# Changing a minibinder against a uracil-DNA glycosylase-like protein

The binder covers a surface of helices and loops on its target, a uracil-DNA glycosylase-like domain-containing protein from Pseudomonadota. One helix offers threonine, leucine, isoleucine and several asparagines. Nearby lie a stretch of small residues and a charged patch of glutamate, arginine and lysine.

Target sequence: MDSLLNKYRNVIQNLPDNCIDEKLIMDRDGKLSIYYAPFEYINPNAKVVIVGITPGRTQMTNALREAQNQLKAGADSHTVLRQAKLTGAFSGTLRNNLINLLDHIGINQWLNIETTGLLFGSMAHLAQTASVLSYPVFVDGKDYNGTPNMLKQPLLKRYLHDHFGNQARELNKAVFIPLGDKTKEALSFLSAEGFIDKDRILGDLPHPSGANAERIAYFLGRKNKDSLSAKTNPEKIDMAKNTLIKQLSIIKGN

Starting binder, 65 residues: VADELTPEQLAFLADKFDLTEEEMAAYLDELHEKFGETLEEILESFAREAKYYKGDSEVAEYFFN

Here is the predicted structure of the unmutated complex.
Amino acid sequence: MDSLLNKYRNVIQNLPDNCIDEKLIMDRDGKLSIYYAPFEYINPNAKVVIVGITPGRTQMTNALREAQNQLKAGADSHTVLRQAKLTGAFSGTLRNNLINLLDHIGINQWLNIETTGLLFGSMAHLAQTASVLSYPVFVDGKDYNGTPNMLKQPLLKRYLHDHFGNQARELNKAVFIPLGDKTKEALSFLSAEGFIDKDRILGDLPHPSGANAERIAYFLGRKNKDSLSAKTNPEKIDMAKNTLIKQLSIIKGN
Amino acid sequence: VADELTPEQLAFLADKFDLTEEEMAAYLDELHEKFGETLEEILESFAREAKYYKGDSEVAEYFFN
Repeated sequence: MDSLLNKYRNVIQNLPDNCIDEKLIMDRDGKLSIYYAPFEYINPNAKVVIVGITPGRTQMTNALREAQNQLKAGADSHTVLRQAKLTGAFSGTLRNNLINLLDHIGINQWLNIETTGLLFGSMAHLAQTASVLSYPVFVDGKDYNGTPNMLKQPLLKRYLHDHFGNQARELNKAVFIPLGDKTKEALSFLSAEGFIDKDRILGDLPHPSGANAERIAYFLGRKNKDSLSAKTNPEKIDMAKNTLIKQLSIIKGN
Repeated sequence: VADELTPEQLAFLADKFDLTEEEMAAYLDELHEKFGETLEEILESFAREAKYYKGDSEVAEYFFN
């Protein structure tokens, strides 16, 4: 769990104010670079794993700053990693949309809790946030957003397989909720490689970004089919919702 | 909180997110009522998320430029 943290421990303790240092570079290939940030923590009791594509710059700097503070306070490696991971929680309208979407398909009932909002507070032990690319990725110095396709890039495919794949294997009792199509594709690849049970991938949730408001509104039953813009396919969304509810109904909770 | 927006501001958001003005107002009020968000917090989240997930800076430019 803590071998990468130990490798970068001294760099983290001496980070500049913006927490960006080339000594954190784990690997590079052409325009691609991967930076260390302390995201190794695995919650072994997680029943729900919410999976994004890769940590962004803000998540990176928040996690590194927290790790630095914990290291300076003399915390052990497990505490450092756990506290750094907690700074990566979703927030803002994205988090609120995610709560509404998960409650709508019955994840709260499956977990036997009042609302999935509790996963960001008193019931945080039931969940883990993660990324299919576990460490921050940059393309020509800019945040990686899913392009180029990670399954076509030997560096990114190896990191998906070797880092997140191993984490996913340890979380074999959880359901995995990918955010977005590229994340879903990455989980499907890992499933084909034997890391994840395909029946535990709840892969059809609309992305919870506020920028996806119409599709979320339709999914939640708050907008009628006849009022949708041409950009939104209601049949696809109806099928996705039915598939998610069916998948959840056959997966034993605890 | 939707009533804190001018009609022009509400129309901008509704068009940006493919909602009617009534739908947009109801959504803003839900974020406030259910999750305790202020209008400014909601607009900051919308601006950040549109920029991050769609490469669209227009929300940020309209409200925070």

Every structure and every verdict on binding here comes from computation, not experiment. Each design makes one change to the template, meaning the best design so far, beginning with the starting binder. Changed residues always belong to the binder.

## Aspartate 18 to glycine

Problem: Asp18, in a loop, forms a salt bridge with target Lys231, touches Glu214 and Ser229, and hydrogen-bonds through its backbone to Lys223. Is glycine here a predicted gain, loss or neutral change for binding?

Solution: A large predicted loss, so the template stays. The binder has no reliable modelled position. Removing the charge and loosening the loop may both contribute.

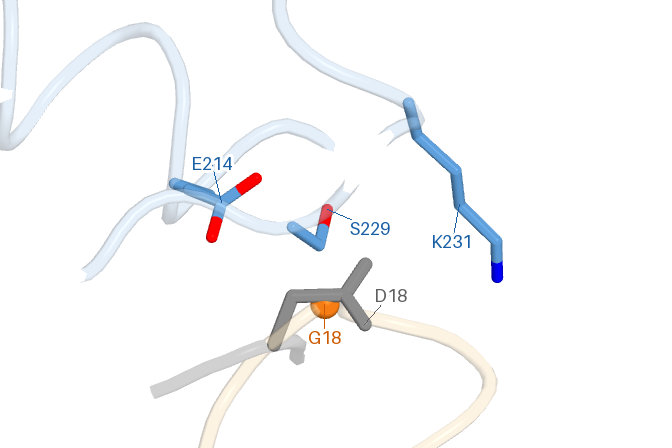
Aspartate 18 to glycine near target Glu214, Ser229 and Lys231, with the old residue gray, the new orange and the target's blue. In every panel, a dashed line is a polar contact in that particular model; the description keeps to bonds found in a majority of the models.

## Glutamate 49 to tyrosine

Problem: Glu49, in helix 3, hydrogen-bonds to target Thr93 and to the backbone of Thr93, Leu94 and Gly210. If it became tyrosine, would binding suffer?

Solution: Yes, predicted binding suffers badly, and the change is dropped. The binder's placement becomes uncertain. A bulky ring probably cannot replace a carboxylate that accepts hydrogen bonds from the target's backbone.

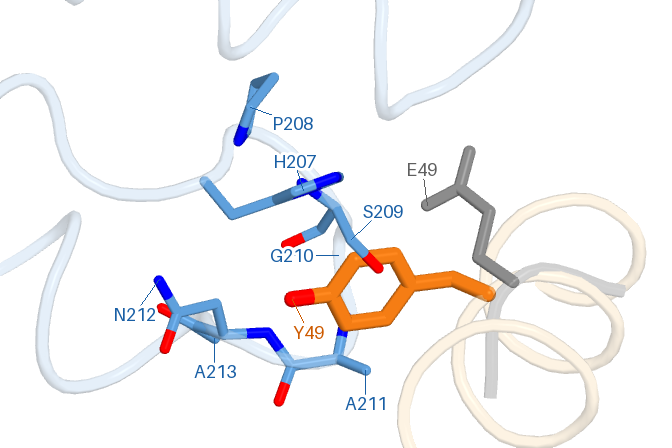
Glutamate 49 to tyrosine, overlaid on the template's pose, beside target residues His207 through Ala213.

## Glutamate 37 to methionine

Problem: Glu37, in the loop after helix 2, hydrogen-bonds to target Asn96. Would methionine hurt how the binder sticks?

Solution: No, it is predicted to help greatly, and this design becomes the template. Met37 lies against target Gly92 and Thr93. Binder Leu31 now touches Thr93 too, and binder Ser45 hydrogen-bonds to it. The flexible, nonpolar side chain seems to help the binder close around that threonine.

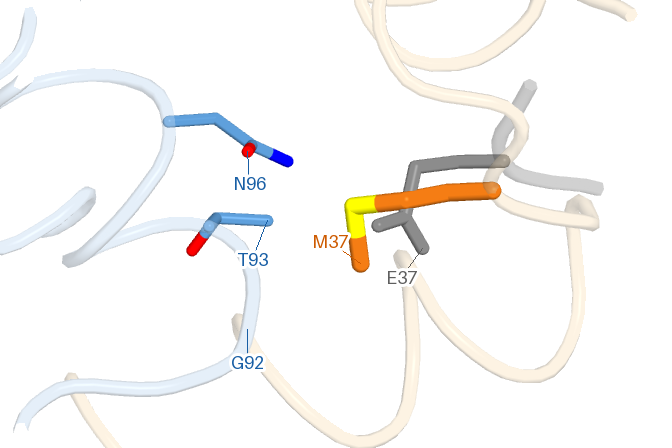
Glutamate 37 to methionine, with target Gly92, Thr93 and Asn96.

## Glutamate 49 to isoleucine

Problem: In the new template, Glu49 hydrogen-bonds to target Thr93 and the backbone of Leu94 and Gly210. Could isoleucine cost the binder some grip?

Solution: Yes, the predicted grip loosens sharply, so Glu49 stays. No dependable arrangement of the complex emerges. Isoleucine's side chain cannot form hydrogen bonds, which likely leaves the target's polar groups without a partner.

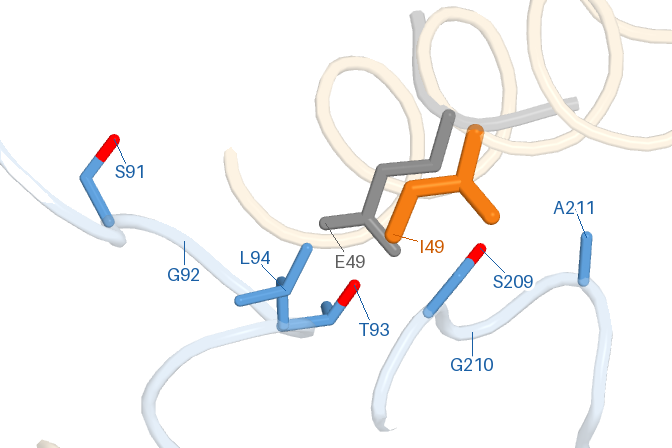
Glutamate 49 to isoleucine, overlaid on the template's pose, near target Thr93, Leu94 and Gly210.

## Aspartate 18 to tyrosine

Problem: Asp18 pairs with target Lys231 but also sits near the like-charged Glu214. Should the tyrosine design be labelled gain, loss or neutral?

Solution: Loss, and a large one in the prediction, so Asp18 stays. Tyr18 touches target Glu214, Ser229 and Lys231 and keeps the backbone bond to Lys223, but the salt bridge is gone. Contacts shift elsewhere too: binder Tyr53 leaves target Leu94 and binder Lys54 leaves target Ala211, while binder Ile42 and Asp56 join the interface. Added packing apparently cannot replace a small, charged residue here.

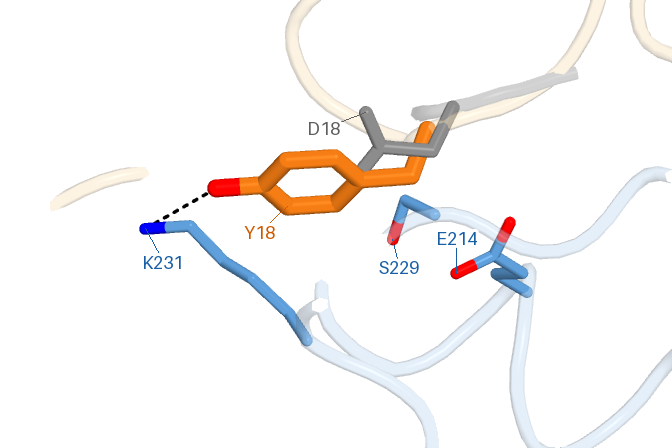
Aspartate 18 to tyrosine, with target Glu214, Ser229 and Lys231.

## Alanine 50 to methionine

Problem: Ala50, in helix 3, only grazes target Ala211. If it became methionine, would binding suffer?

Solution: No, predicted binding improves, and Met50 joins the template. It now rests against Ala211. The longer side chain probably fills a gap and covers that residue's nonpolar methyl group.

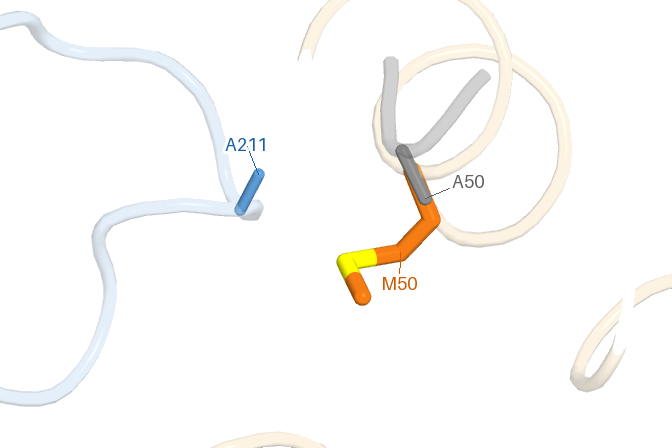
Alanine 50 to methionine, with target Ala211.

## Tyrosine 53 to isoleucine

Problem: Tyr53, in helix 3, lies across target Leu94, His207 and Ser209. Would isoleucine hurt how the binder sticks?

Solution: Yes, it is predicted to hurt, and the template stands. Ile53 touches Ser209 and Ala211 but misses Leu94 and His207. The shorter, branched side chain seems unable to span the patch the ring covers.

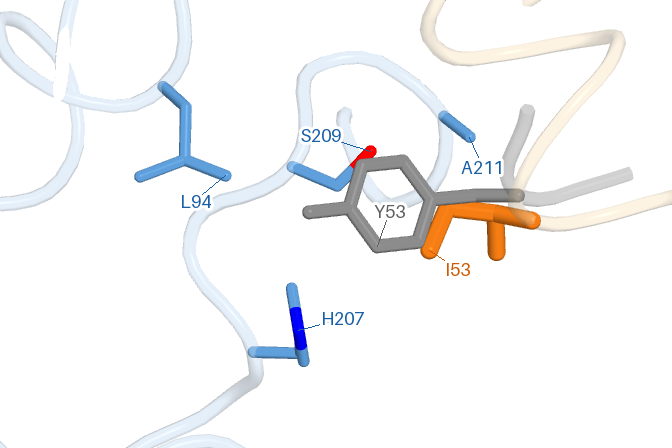
Tyrosine 53 to isoleucine, with target Leu94, His207, Ser209 and Ala211.

## Phenylalanine 35 to leucine

Problem: Phe35, in helix 2, presses against Asn96, Ile99 and Asn100 on the target's helix. Could leucine cost the binder some grip?

Solution: Yes, the modelled grip loosens greatly, so Phe35 stays. Leu35 reaches only Asn96. Binder Leu31 gains contact with target Asn96 and binder Tyr52 bonds to the backbone of target Tyr144, while binder Tyr53 loses target Leu94. Nonpolar character alone appears insufficient, and the broad ring is probably needed to bridge adjacent helical turns.

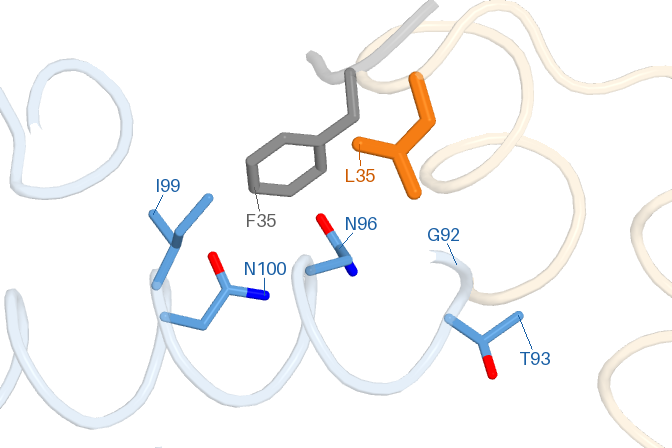
Phenylalanine 35 to leucine, near target Asn96, Ile99 and Asn100.

## Lysine 34 to asparagine

Problem: Lys34, in helix 2, hydrogen-bonds to target Asn100. Does asparagine count as gain, loss or neutral for binding?

Solution: A large predicted loss, and the change is dropped. Asn34 makes no lasting contact with the target, though binder Leu31 picks up target Asn96. The missing bond need not be the cause: asparagine is a poor helix former and may unsettle helix 2.

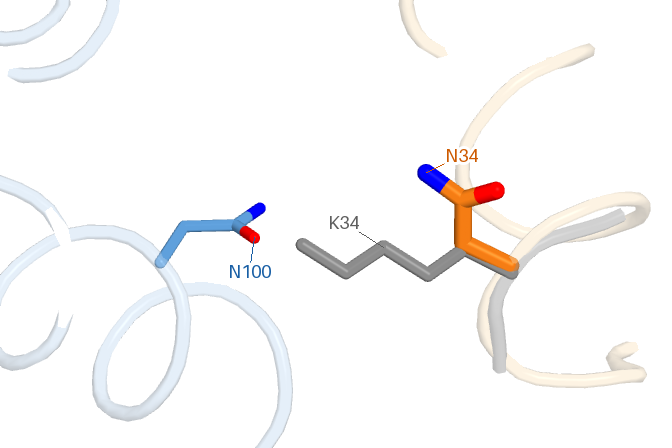
Lysine 34 to asparagine, with target Asn100.

## Tyrosine 53 to asparagine

Problem: Tyr53 covers target Leu94, His207 and Ser209. If it became asparagine, would binding suffer?

Solution: Yes, binding is expected to suffer, so Tyr53 remains. Asn53 hydrogen-bonds to Ser209 but gives up Leu94 and His207. A polar and a nonpolar replacement both fall short, suggesting that the ring's reach is what matters.

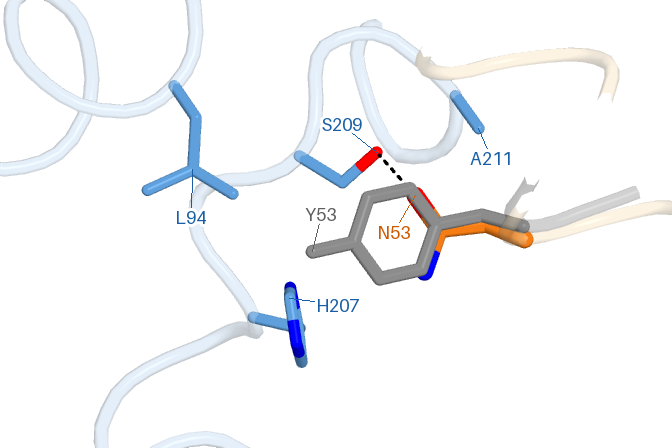
Tyrosine 53 to asparagine, with target Leu94, His207, Ser209 and Ala211.

## Leucine 31 to glutamine

Problem: Leu31, in helix 2, leans on target Thr93. Would glutamine hurt how the binder sticks?

Solution: No, it is predicted to help, and this design becomes the template. Gln31 still touches Thr93 and adds hydrogen bonds to target Asn96 and Asn97. Binder Asp18 also settles against target Lys231, and binder Tyr27 against Asn97. An amide likely suits this asparagine-rich face better than a hydrocarbon, since it both donates and accepts hydrogen bonds.

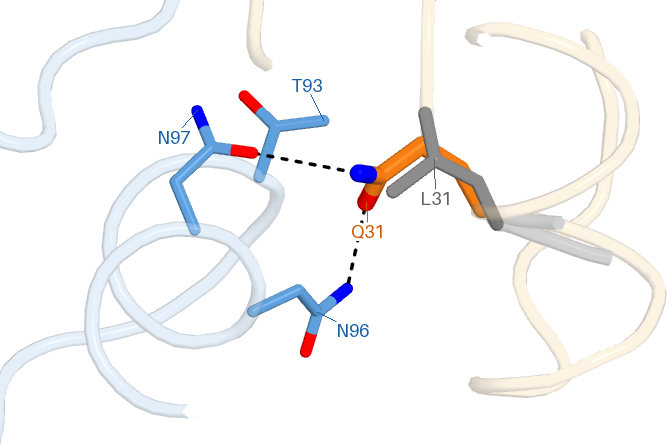
Leucine 31 to glutamine, with target Thr93, Asn96 and Asn97.

## Tyrosine 27 to phenylalanine

Problem: Tyr27, in helix 2, touches target Asn97 and hydrogen-bonds to it. Could phenylalanine cost the binder some grip?

Solution: No, the predicted grip stays about as before, and the template keeps Tyr27. Phe27 loses the bond but still lies against Asn97. The hydroxyl seems dispensable, perhaps because binder Gln31 also bonds to that asparagine.

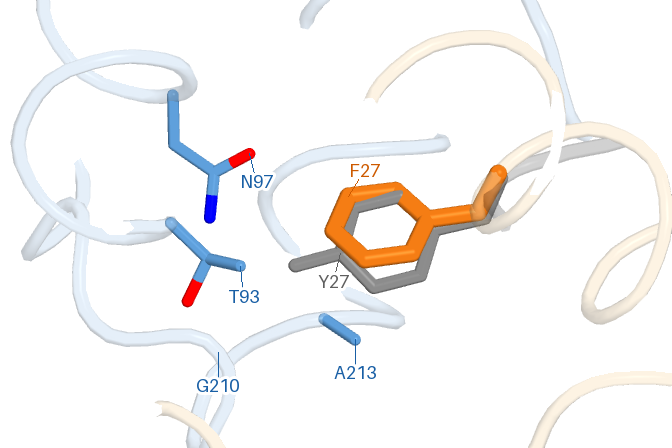
Tyrosine 27 to phenylalanine, with target Thr93, Asn97, Gly210 and Ala213.

## Glutamate 23 to arginine

Problem: Glu23, in helix 2, forms a salt bridge with target Lys223. Which label fits arginine here: gain, loss or neutral?

Solution: A predicted loss, so Glu23 stays. Arg23 leaves Lys223 and lies against target Arg222. Trading an attractive pair for two neighboring positive charges probably explains the decline.

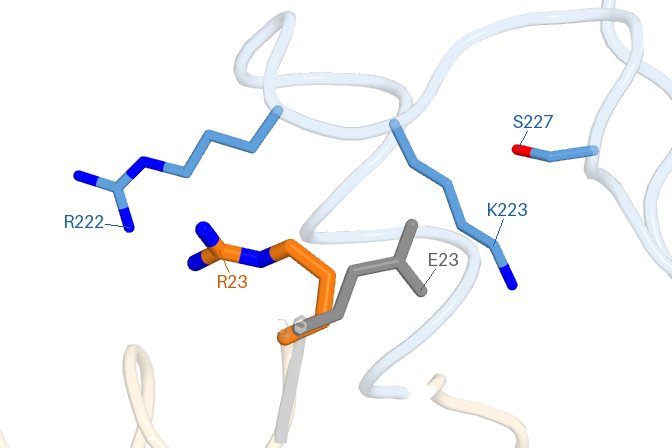
Glutamate 23 to arginine, with target Arg222, Lys223 and Ser227.

## Glutamate 49 to aspartate

Problem: Glu49 still bonds to target Thr93 and the backbone of Leu94 and Gly210. If it became aspartate, would binding suffer?

Solution: No, predicted binding holds roughly steady, and the template is unchanged. Asp49 keeps only the bond to Gly210. Binder Tyr27 shifts its packing from target Asn97 to Ala213 and bonds to the backbone of Gly210, a residue that binder Phe46 now touches too. The retained carboxylate and these adjustments may offset the shorter reach.

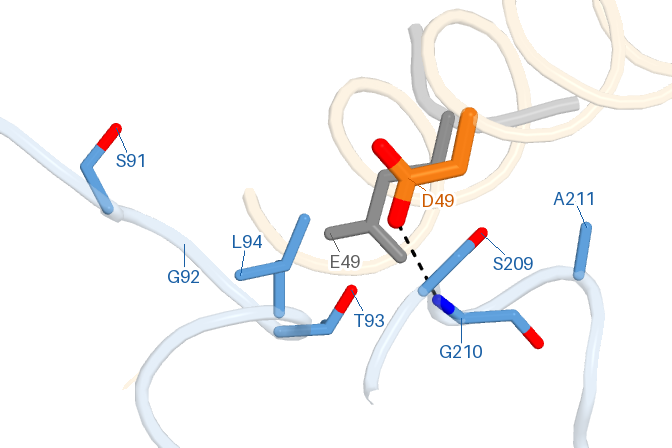
Glutamate 49 to aspartate, near target Thr93, Leu94 and Gly210.

## Lysine 34 to isoleucine

Problem: Lys34 offers a hydrogen bond to target Asn100. Would isoleucine hurt how the binder sticks?

Solution: No, no real effect is predicted, and Lys34 stays. Ile34 has no persistent target contact, so the bond appears optional. Isoleucine may support the helix better than asparagine does. However, the template now also carries Gln31, and the contacts alone do not explain the difference.

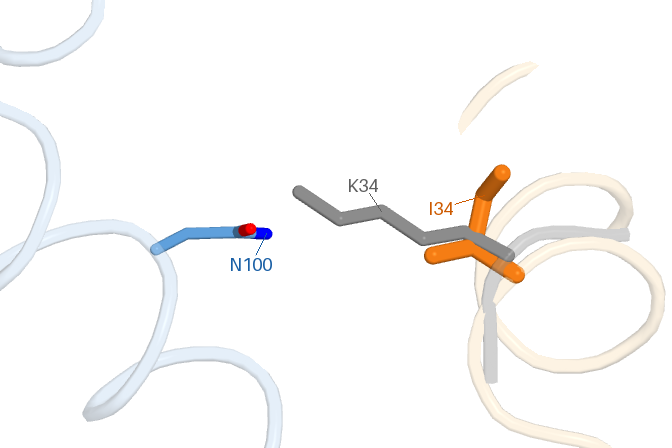
Lysine 34 to isoleucine, with target Asn100.

## Phenylalanine 46 to valine

Problem: Phe46, in helix 3, rests on target Thr93. Could valine cost the binder some grip?

Solution: No, the computed grip is much the same, and the template keeps Phe46. Val46 still touches Thr93, though binder Asp18 sits less closely against target Lys231. A smaller nonpolar side chain seems enough here.

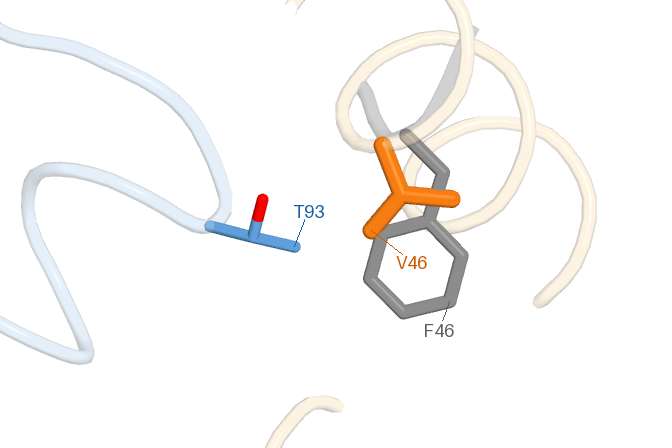
Phenylalanine 46 to valine, with target Thr93.

## What this target wants from a binder

The best design carries glutamate 37 to methionine, alanine 50 to methionine and leucine 31 to glutamine. It is predicted to bind far better than the starting binder, and its interface is modelled with confidence.

Final sequence: VADELTPEQLAFLADKFDLTEEEMAAYLDEQHEKFGMTLEEILESFAREMKYYKGDSEVAEYFFN

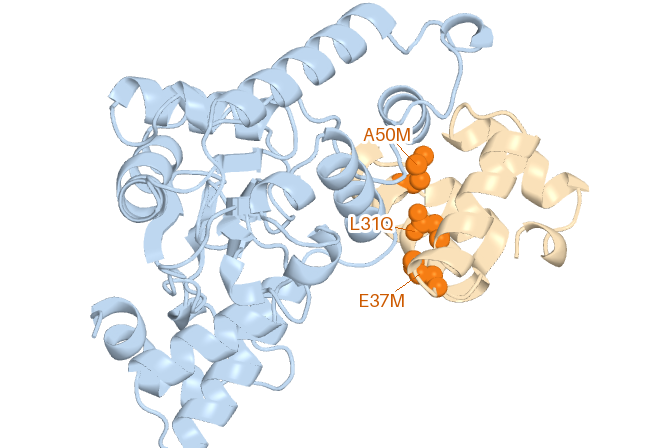
The final complex, with the target pale blue, the binder pale orange and the side chains that differ from the start as orange spheres.

The predictions favor acidic residues at three binder positions: Asp18 facing target Lys231, Glu23 facing target Lys223, and glutamate or aspartate at 49 facing the backbone of target Gly210. They also favor aromatic rings at 35, across target Asn96, Ile99 and Asn100, and at 53, across target Leu94, His207 and Ser209.

The predicted gains come from matching the local surface. Methionines at binder positions 37 and 50 cover small target residues, and glutamine at 31 bonds to the target's asparagines. There is more freedom at 27, 34 and 46, which tolerate phenylalanine, isoleucine and valine respectively, each tried alone.

The predictions argue against removing the carboxylate at 18 or 49, reversing the charge at 23, replacing the rings at 35 or 53 with smaller side chains, and placing asparagine in the helix at 34.